# Nanobody mutations at a helical site on a Sulfolobaceae HEPN domain protein

The target is a HEPN domain-containing protein from Sulfolobaceae, and the sequence used may be a single domain of it. The site is a helical surface, with a basic patch flanked by acidic and hydrophobic residues.

Target sequence: MDKSLVAAEYLLRARRTLKEAQIAFEDGDLYYTVIRTLDTVENLAKVLLSLRDVFKYDLFWNTALFLNDGSMLEKKLRDLEYRLIPITLINESSLKTPTVVIRNKEAEMLVDEISKILEEVEKIYDEFHD

Starting nanobody (VHH): QVQLVQSGGGLVQAGGSLRLSCAASVRLSSILSMGWYRQAPGKQRELVADIFSSGGTDYADSGKGRFTISRDNAKNTVYLQMNRLKPEDTAVYYCHALPKYTSLRSAWGQGTQVTVSS

Folding the sequences together gives this model.
């Protein structure tokens, strides 16, 4: 696989899902905010893994698990994945009335946190291609 | 909050060109994405083109290859160059800006009519 092309695709997807998360937050849809924030975490993890020629994440749904703990950025992505996956699983088990396990202020902080992480991943991508 | 001022638009014959402009009241570096949506009568507002602060672009299929989105950071302005216009492109075009952080809310421009006559 061409790692640069794959990483670029996941970076574009991360921007799209972050946009969707922010719009969902503005609309007061906290469940969708969490879902799209988790999608952004997964997309950003795939950027970093693809730049290292690591593509085994296609076999698993918890992509950030394959990041190493050597950088603060990667620790943040792993921590977010750990926090967010259980929220999505709890709500998926509620067929008609999803359980809301996140407060508005917590959702706000999540979206702003992942926005900062996206900027850092963009810098890594840019430096990799300089 | 973010204010958006649109310019451009109007009436043009099929095959012609127009350039839309959208100026933001904040630096483009504080905006995650900025671009255009359009709404024809009786239809839902749809994405036309979007540009991210990093320079990446996203185009809807309807305008791909004919429309180009670009930006001028010094003027805090984003442009949509529309070439080979078709009557189907007739709509009200709205600029949209989504800030990077939740401390600012997304914003819409006032809208501009684009009419393509056959």
């Amino acid at each position: 696989m061409d790692k640069s092309l794959v990483a670029a695709e996941y970076l574009l997807r991360a921007r799209r899902t972050l946009k969707e998360a922010q719009i969902a937050f503005e609309d007061g849809d906290l469940y969708y905010t969490v879902i799209r924030t988790l999608d952004t975490v997964e997309n950003l993890a795939k950027v970093l893994l693809s730049l290292r020629d690591v593509f085994k994440y296609d076999l698993f749904w918890n992509t950030a698990l394959f990041l190493n703990d050597g950088s603060m950025l990667e620790k943040k992505l792993r921590d977010l994945e750990y926090r967010l996956i259980p929220i999505t699983l709890i709500n998926e088990s509620s067929l008609k009335t999803p359980t809301v396990v996140i407060r508005n202020k917590e959702a706000e902080m999540l979206v702003d946190e992942i926005s900062k992480i996206l900027e850092e991943v963009e810098k890594i991508y840019d430096e990799f291609h300089d | 909050q973010v204010q958006l001022v649109q310019s451009g638009g109007g009436l043009v014959q099929a095959g012609g060109s127009l350039r839309l402009s959208c100026a933001a009241s904040v630096r483009l570096s504080s905006i995650l994405s900025m671009g255009w949506y359009r709404q024809a009568p009786g239809k839902q507002r749809e994405l036309v083109a979007d540009i991210f602060s990093s320079g990446g672009t996203d185009y809807a299929d309807s305008g791909k290859g004919r429309f180009t989105i670009s930006r001028d950071n010094a003027k805090n302005t984003v442009y949509l160059q529309m070439n080979r216009l078709k009557p189907e492109d007739t709509a009200v075009y709205y600029c949209h800006a989504l800030p990077k952080y939740t401390s600012l809310r997304s914003a819409w421009g006032q809208g501009t009519q684009v009419t393509v006559s056959s």

Residues are numbered sequentially along each chain, not by an antibody scheme. The site spans target Leu12 to Glu26 and Glu108 to Glu122. All structures and binding effects described here come from computation rather than experiment. Each design is compared with the parent sequence, the best one up to that point.

## G56S

The CDR2 mutation G56S ranks higher than the starting sequence. Binder Gly56 only grazes target Arg15, whereas serine hydrogen-bonds to it. The added hydroxyl plausibly explains the gain, even though binder Ser54 loses its hydrogen bond to target Glu122. G56S is carried forward.

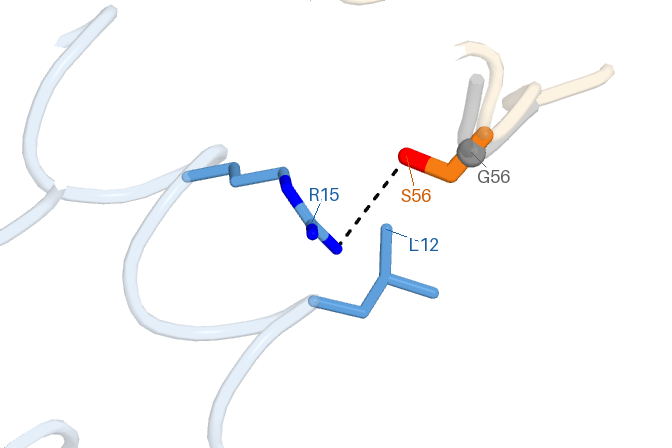
G56S beside target Leu12 and Arg15, with the old side chain in gray, the new one in orange and target residues in blue. The close-ups each come from a single predicted structure, whose polar contacts are dashed; the description keeps to bonds found in a majority of the models.

## Y101P

With Y101P in CDR3, predicted binding is improved. Binder Tyr101 lies against target Asp112, Ser115 and Lys116 and hydrogen-bonds to Glu119, while proline just brushes Asp112. The pose shifts: binder Leu32 moves from target Leu18 to Glu119, and binder Phe52 from target Leu12 to Leu118. Binder Asp50 gains packing against target Lys19, to which binder Tyr37 loses its hydrogen bond.

The benefit may come from a stiffer loop or from this reseating, since proline itself touches so little. The parent sequence now carries G56S and Y101P.

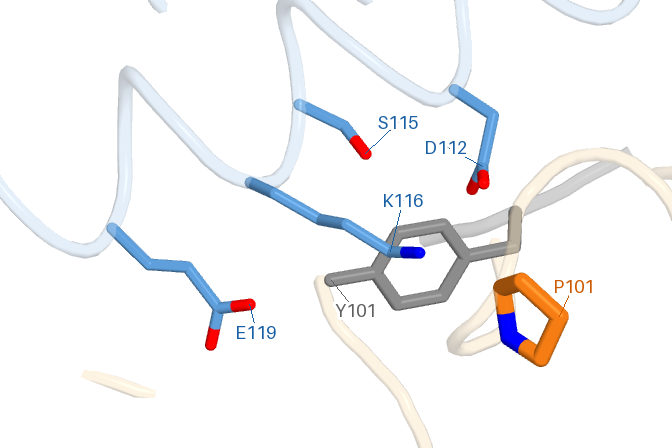
Y101P with target Asp112, Ser115, Lys116 and Glu119.

## L98K

L98K, also in CDR3, ranks far lower. Binder Leu98 rests against target Gln22, but the lysine design cannot be placed reliably. A positive charge near target Lys19 may be unfavorable.

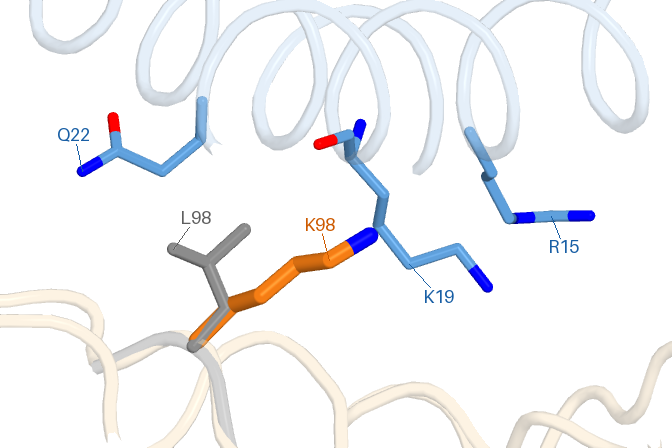
L98K laid onto the parent's pose, with target Arg15, Lys19 and Gln22.

## L32P

In CDR1, L32P is predicted to impair binding severely. Binder Leu32 contacts target Glu119, whereas proline makes no lasting contact. Binder Ser33 and Tyr37 gain contacts with target Lys19, and binder Leu47 with target Arg16, but CDR2 loses its packing against target Leu118 and its hydrogen bonds to Arg15 and Glu122. Proline may distort CDR1 and unsettle the neighboring loop.

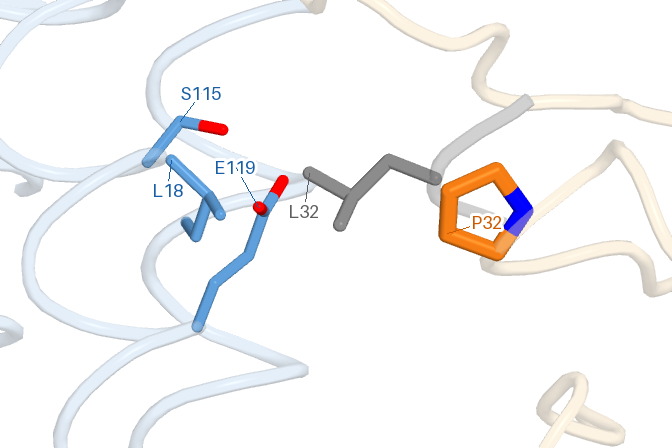
L32P with target Leu18, Ser115 and Glu119.

## L98Y

L98Y comes out far behind in the prediction. Leucine's contact with target Gln22 gives way to an uncertain binding mode. Since both lysine and tyrosine fare badly, the position probably needs a compact nonpolar side chain, and charge alone is not the explanation.

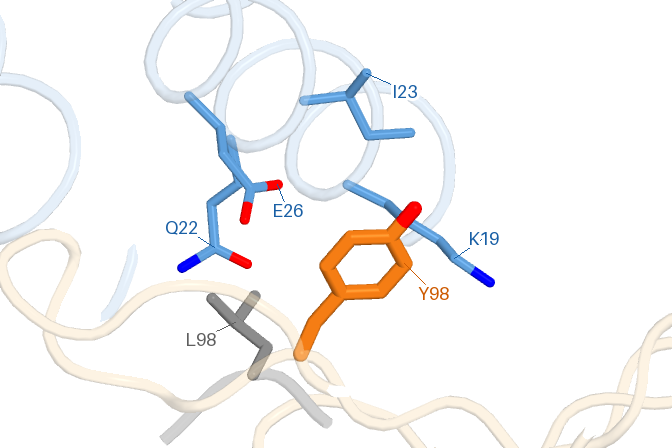
L98Y with target Lys19, Gln22, Ile23 and Glu26.

## S106R

Predicted binding is greatly reduced by S106R in CDR3. Binder Ser106 hydrogen-bonds to target Glu26 through both backbone and side chain. Arginine keeps the backbone bond and forms salt bridges with target Glu26 and Asp27. However, the pose shifts, and binder Leu32, Asp50 and Phe52 lose packing against target Glu119, Lys19 and Leu118, respectively. The local charge pairing apparently costs the wider fit.

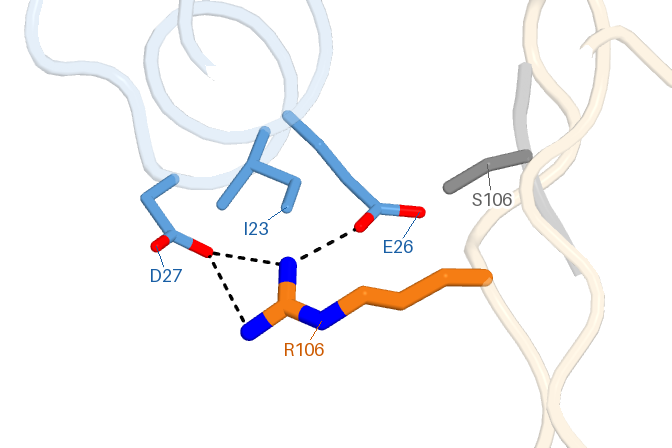
S106R with target Ile23, Glu26 and Asp27.

## S33A

The CDR1 mutation S33A ranks far below the parent sequence. Binder Ser33 has only marginal contact with target Lys19, yet the alanine design has no dependable placement. The contacts do not explain so large an effect.

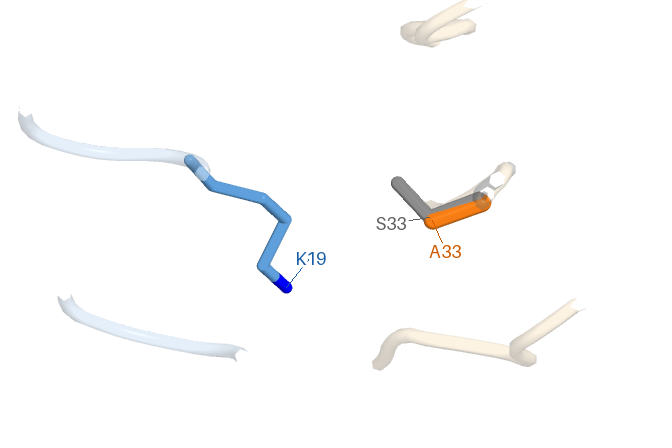
S33A laid onto the parent's pose, with target Lys19.

## T102I

T102I in CDR3 is predicted to impair binding sharply. Binder Thr102 hydrogen-bonds through its backbone to target Gln22 and Asp112, and through its hydroxyl to the backbone and side chain of Asp112. Isoleucine keeps the branched shape but is larger and lacks the hydroxyl, and no reliable pose emerges.

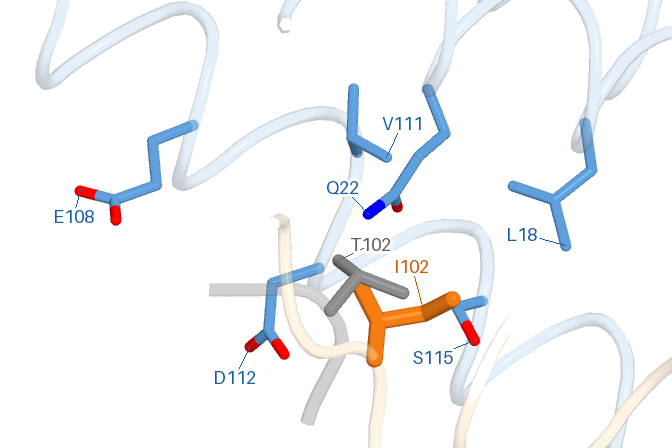
T102I with target Leu18, Gln22, Glu108, Val111, Asp112 and Ser115.

## R105Y

R105Y in CDR3 leaves predicted binding essentially unchanged. Binder Arg105 lies against target Phe25 and Glu26 and forms a salt bridge with Glu108. Tyrosine keeps the packing without the salt bridge, suggesting that the charge is dispensable if that surface stays covered. The parent sequence is retained.

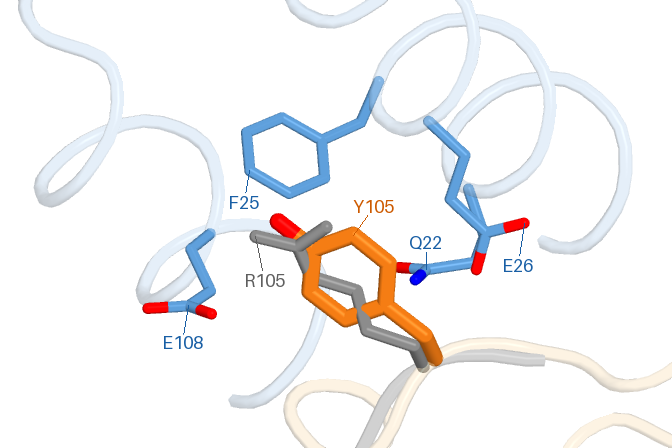
R105Y with target Gln22, Phe25, Glu26 and Glu108.

## T102N

The T102N design ranks much lower. Threonine's hydrogen bonds to target Gln22 and Asp112 disappear, and asparagine only skims Asp112 and Lys116. Binder Pro101 gains contact with target Ser115 and Lys116, but binder Phe52, Ser54 and Lys100 lose interactions with target Leu118, Glu122 and Glu119, respectively. Together with T102I, this suggests that neither branching nor polarity suffices without a precisely placed hydroxyl.

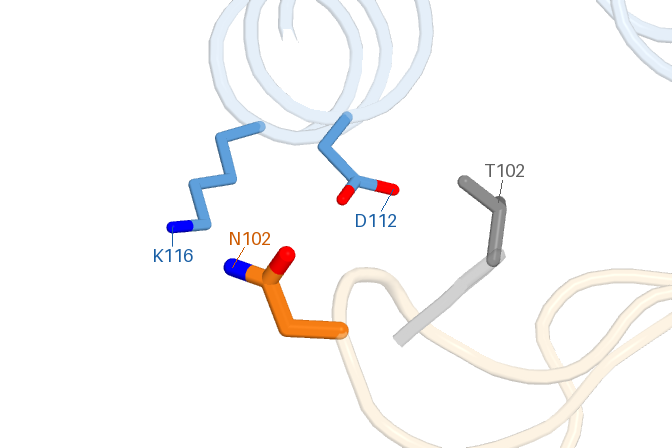
T102N with target Asp112 and Lys116, the parent binder laid onto the new pose.

## D58S

In CDR2, D58S greatly reduces predicted binding. Binder Asp58 sits against target Leu12 and Arg16 and forms a salt bridge with the latter. The serine design has no well-defined pose, consistent with this basic patch needing an acidic partner.

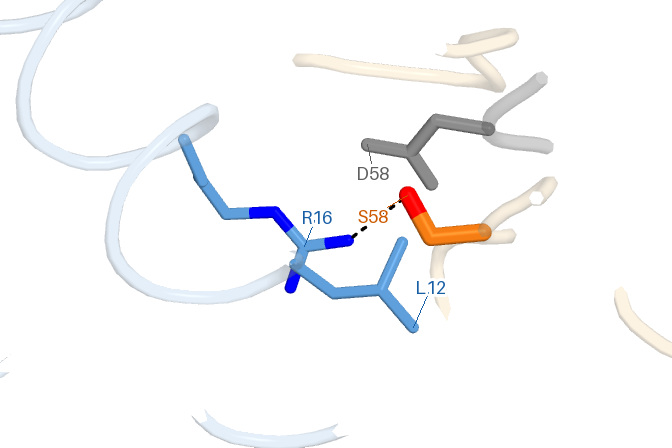
D58S with target Leu12 and Arg16.

## S53D

S53D, in the same loop, falls far behind in the prediction. Binder Ser53 lightly touches target Glu119, while aspartate holds no stable contact. Binder Tyr37 gains packing against target Lys19, but binder Leu32, Lys100 and Phe52 lose theirs against target Glu119 and Leu118. Repulsion between the new carboxylate and Glu119 is a likely cause.

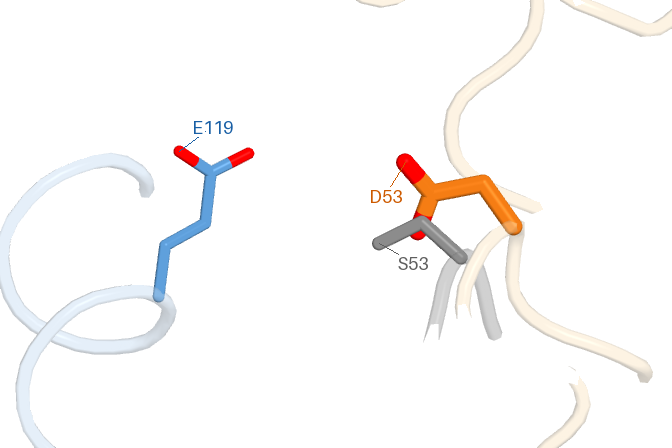
S53D with target Glu119.

## R105I

R105I ranks far lower than the parent sequence. Arginine's contacts with target Phe25, Glu26 and Glu108 give way to an unresolved pose. Because tyrosine is tolerated, the lost charge is unlikely to be the sole cause. Short, branched isoleucine may fail to cover the surface that the longer side chains reach.

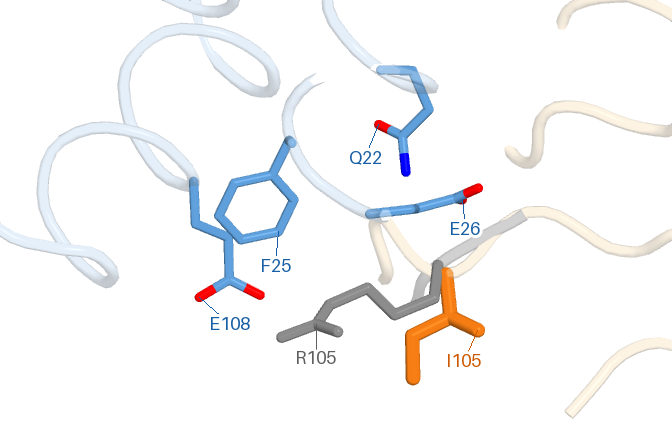
R105I with target Gln22, Phe25, Glu26 and Glu108.

## S54L

The CDR2 mutation S54L is predicted to impair binding markedly. Binder Ser54 touches and hydrogen-bonds to target Glu122 in the parent sequence. Leucine keeps only the packing, and binder Tyr37 gains contact with target Lys19. G56S ranks higher despite losing the same bond, so nonpolar bulk beside the carboxylate may be the greater problem.

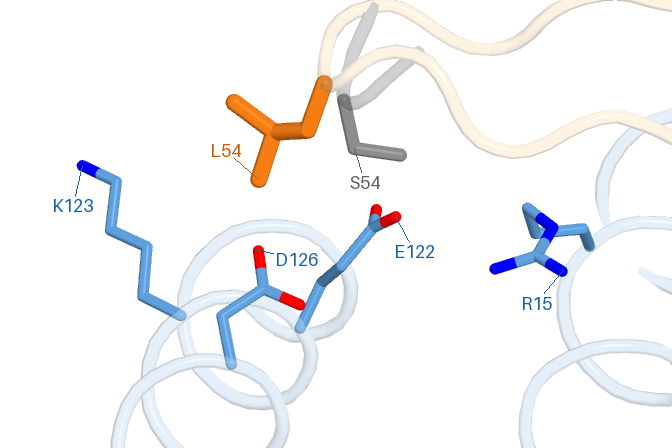
S54L with target Arg15, Glu122, Lys123 and Asp126.

## S54Y

With S54Y, predicted binding is much reduced. Serine's hydrogen bond to target Glu122 has no clear replacement, as the complex is not modelled reliably. Tyrosine also carries a hydroxyl, but on a large ring, so both mutations here point to a need for a small side chain.

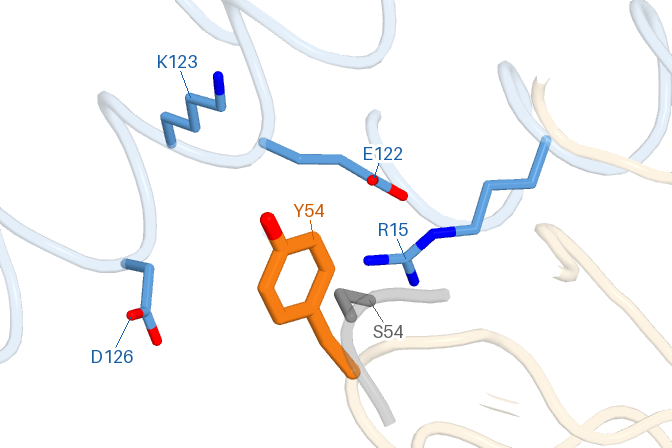
S54Y with target Arg15, Glu122, Lys123 and Asp126.

## S56W

The S56W design comes out far behind in the prediction. Binder Ser56 hydrogen-bonds to target Arg15, whereas tryptophan leaves the pose uncertain. Serine outranks both glycine and tryptophan, suggesting room for a small polar group but not an indole ring.

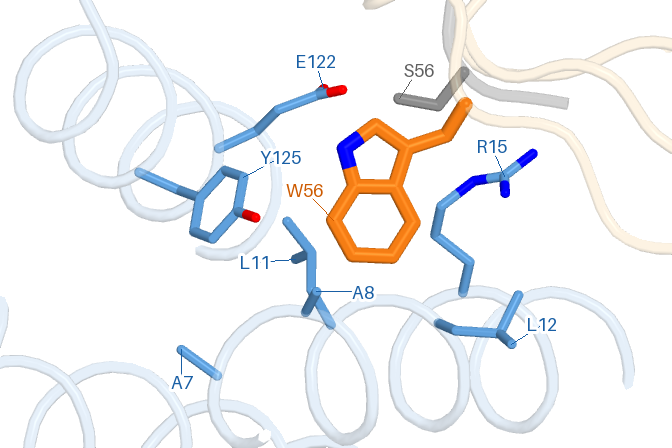
S56W with target Ala7, Ala8, Leu11, Leu12, Arg15, Glu122 and Tyr125.

## The best design and what the target favors

The best design carries G56S and Y101P. It ranks far higher than the starting nanobody, and its interface is predicted with confidence.

Final sequence: QVQLVQSGGGLVQAGGSLRLSCAASVRLSSILSMGWYRQAPGKQRELVADIFSSGSTDYADSGKGRFTISRDNAKNTVYLQMNRLKPEDTAVYYCHALPKPTSLRSAWGQGTQVTVSS

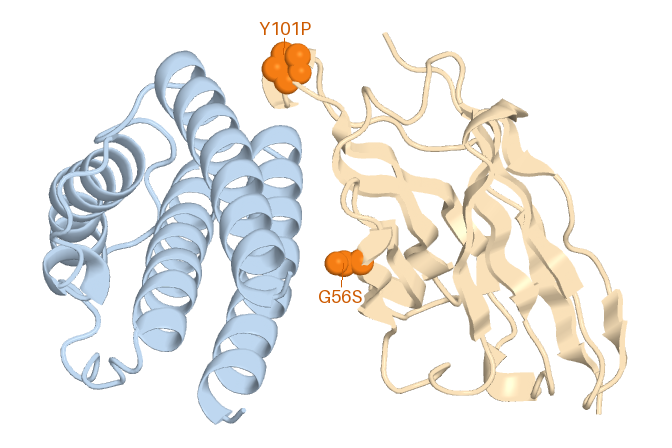
The final complex, with the target in pale blue, the binder in pale orange and the side chains that differ from the start as orange spheres.

The predictions favor acidic binder residues opposite the basic patch, with Asp58 facing target Arg16 and Asp50 facing target Lys19, although only Asp58 is tested by mutation. They also favor small hydroxyl-bearing side chains: binder Ser56 at target Arg15, Ser54 at Glu122, Thr102 at Asp112 and Ser106 at Glu26.

Binder Leu32 and Leu98 supply compact nonpolar contacts with target Glu119 and Gln22. Proline is preferred to tyrosine at binder position 101, while position 105 accepts arginine or tyrosine against target Phe25 and Glu26. Binder Phe52 against target Leu118 and binder Lys100 paired with target Glu119 are not mutated, but their contacts are lost in several low-ranking designs.

The predictions disfavor bulky residues at binder positions 54, 56 and 106, lysine or tyrosine at 98, isoleucine at 105, proline at 32, an acid at 53 and loss of the hydroxyl at 33 or 102. A new local contact appears worthwhile only when the rest of the interface stays well seated.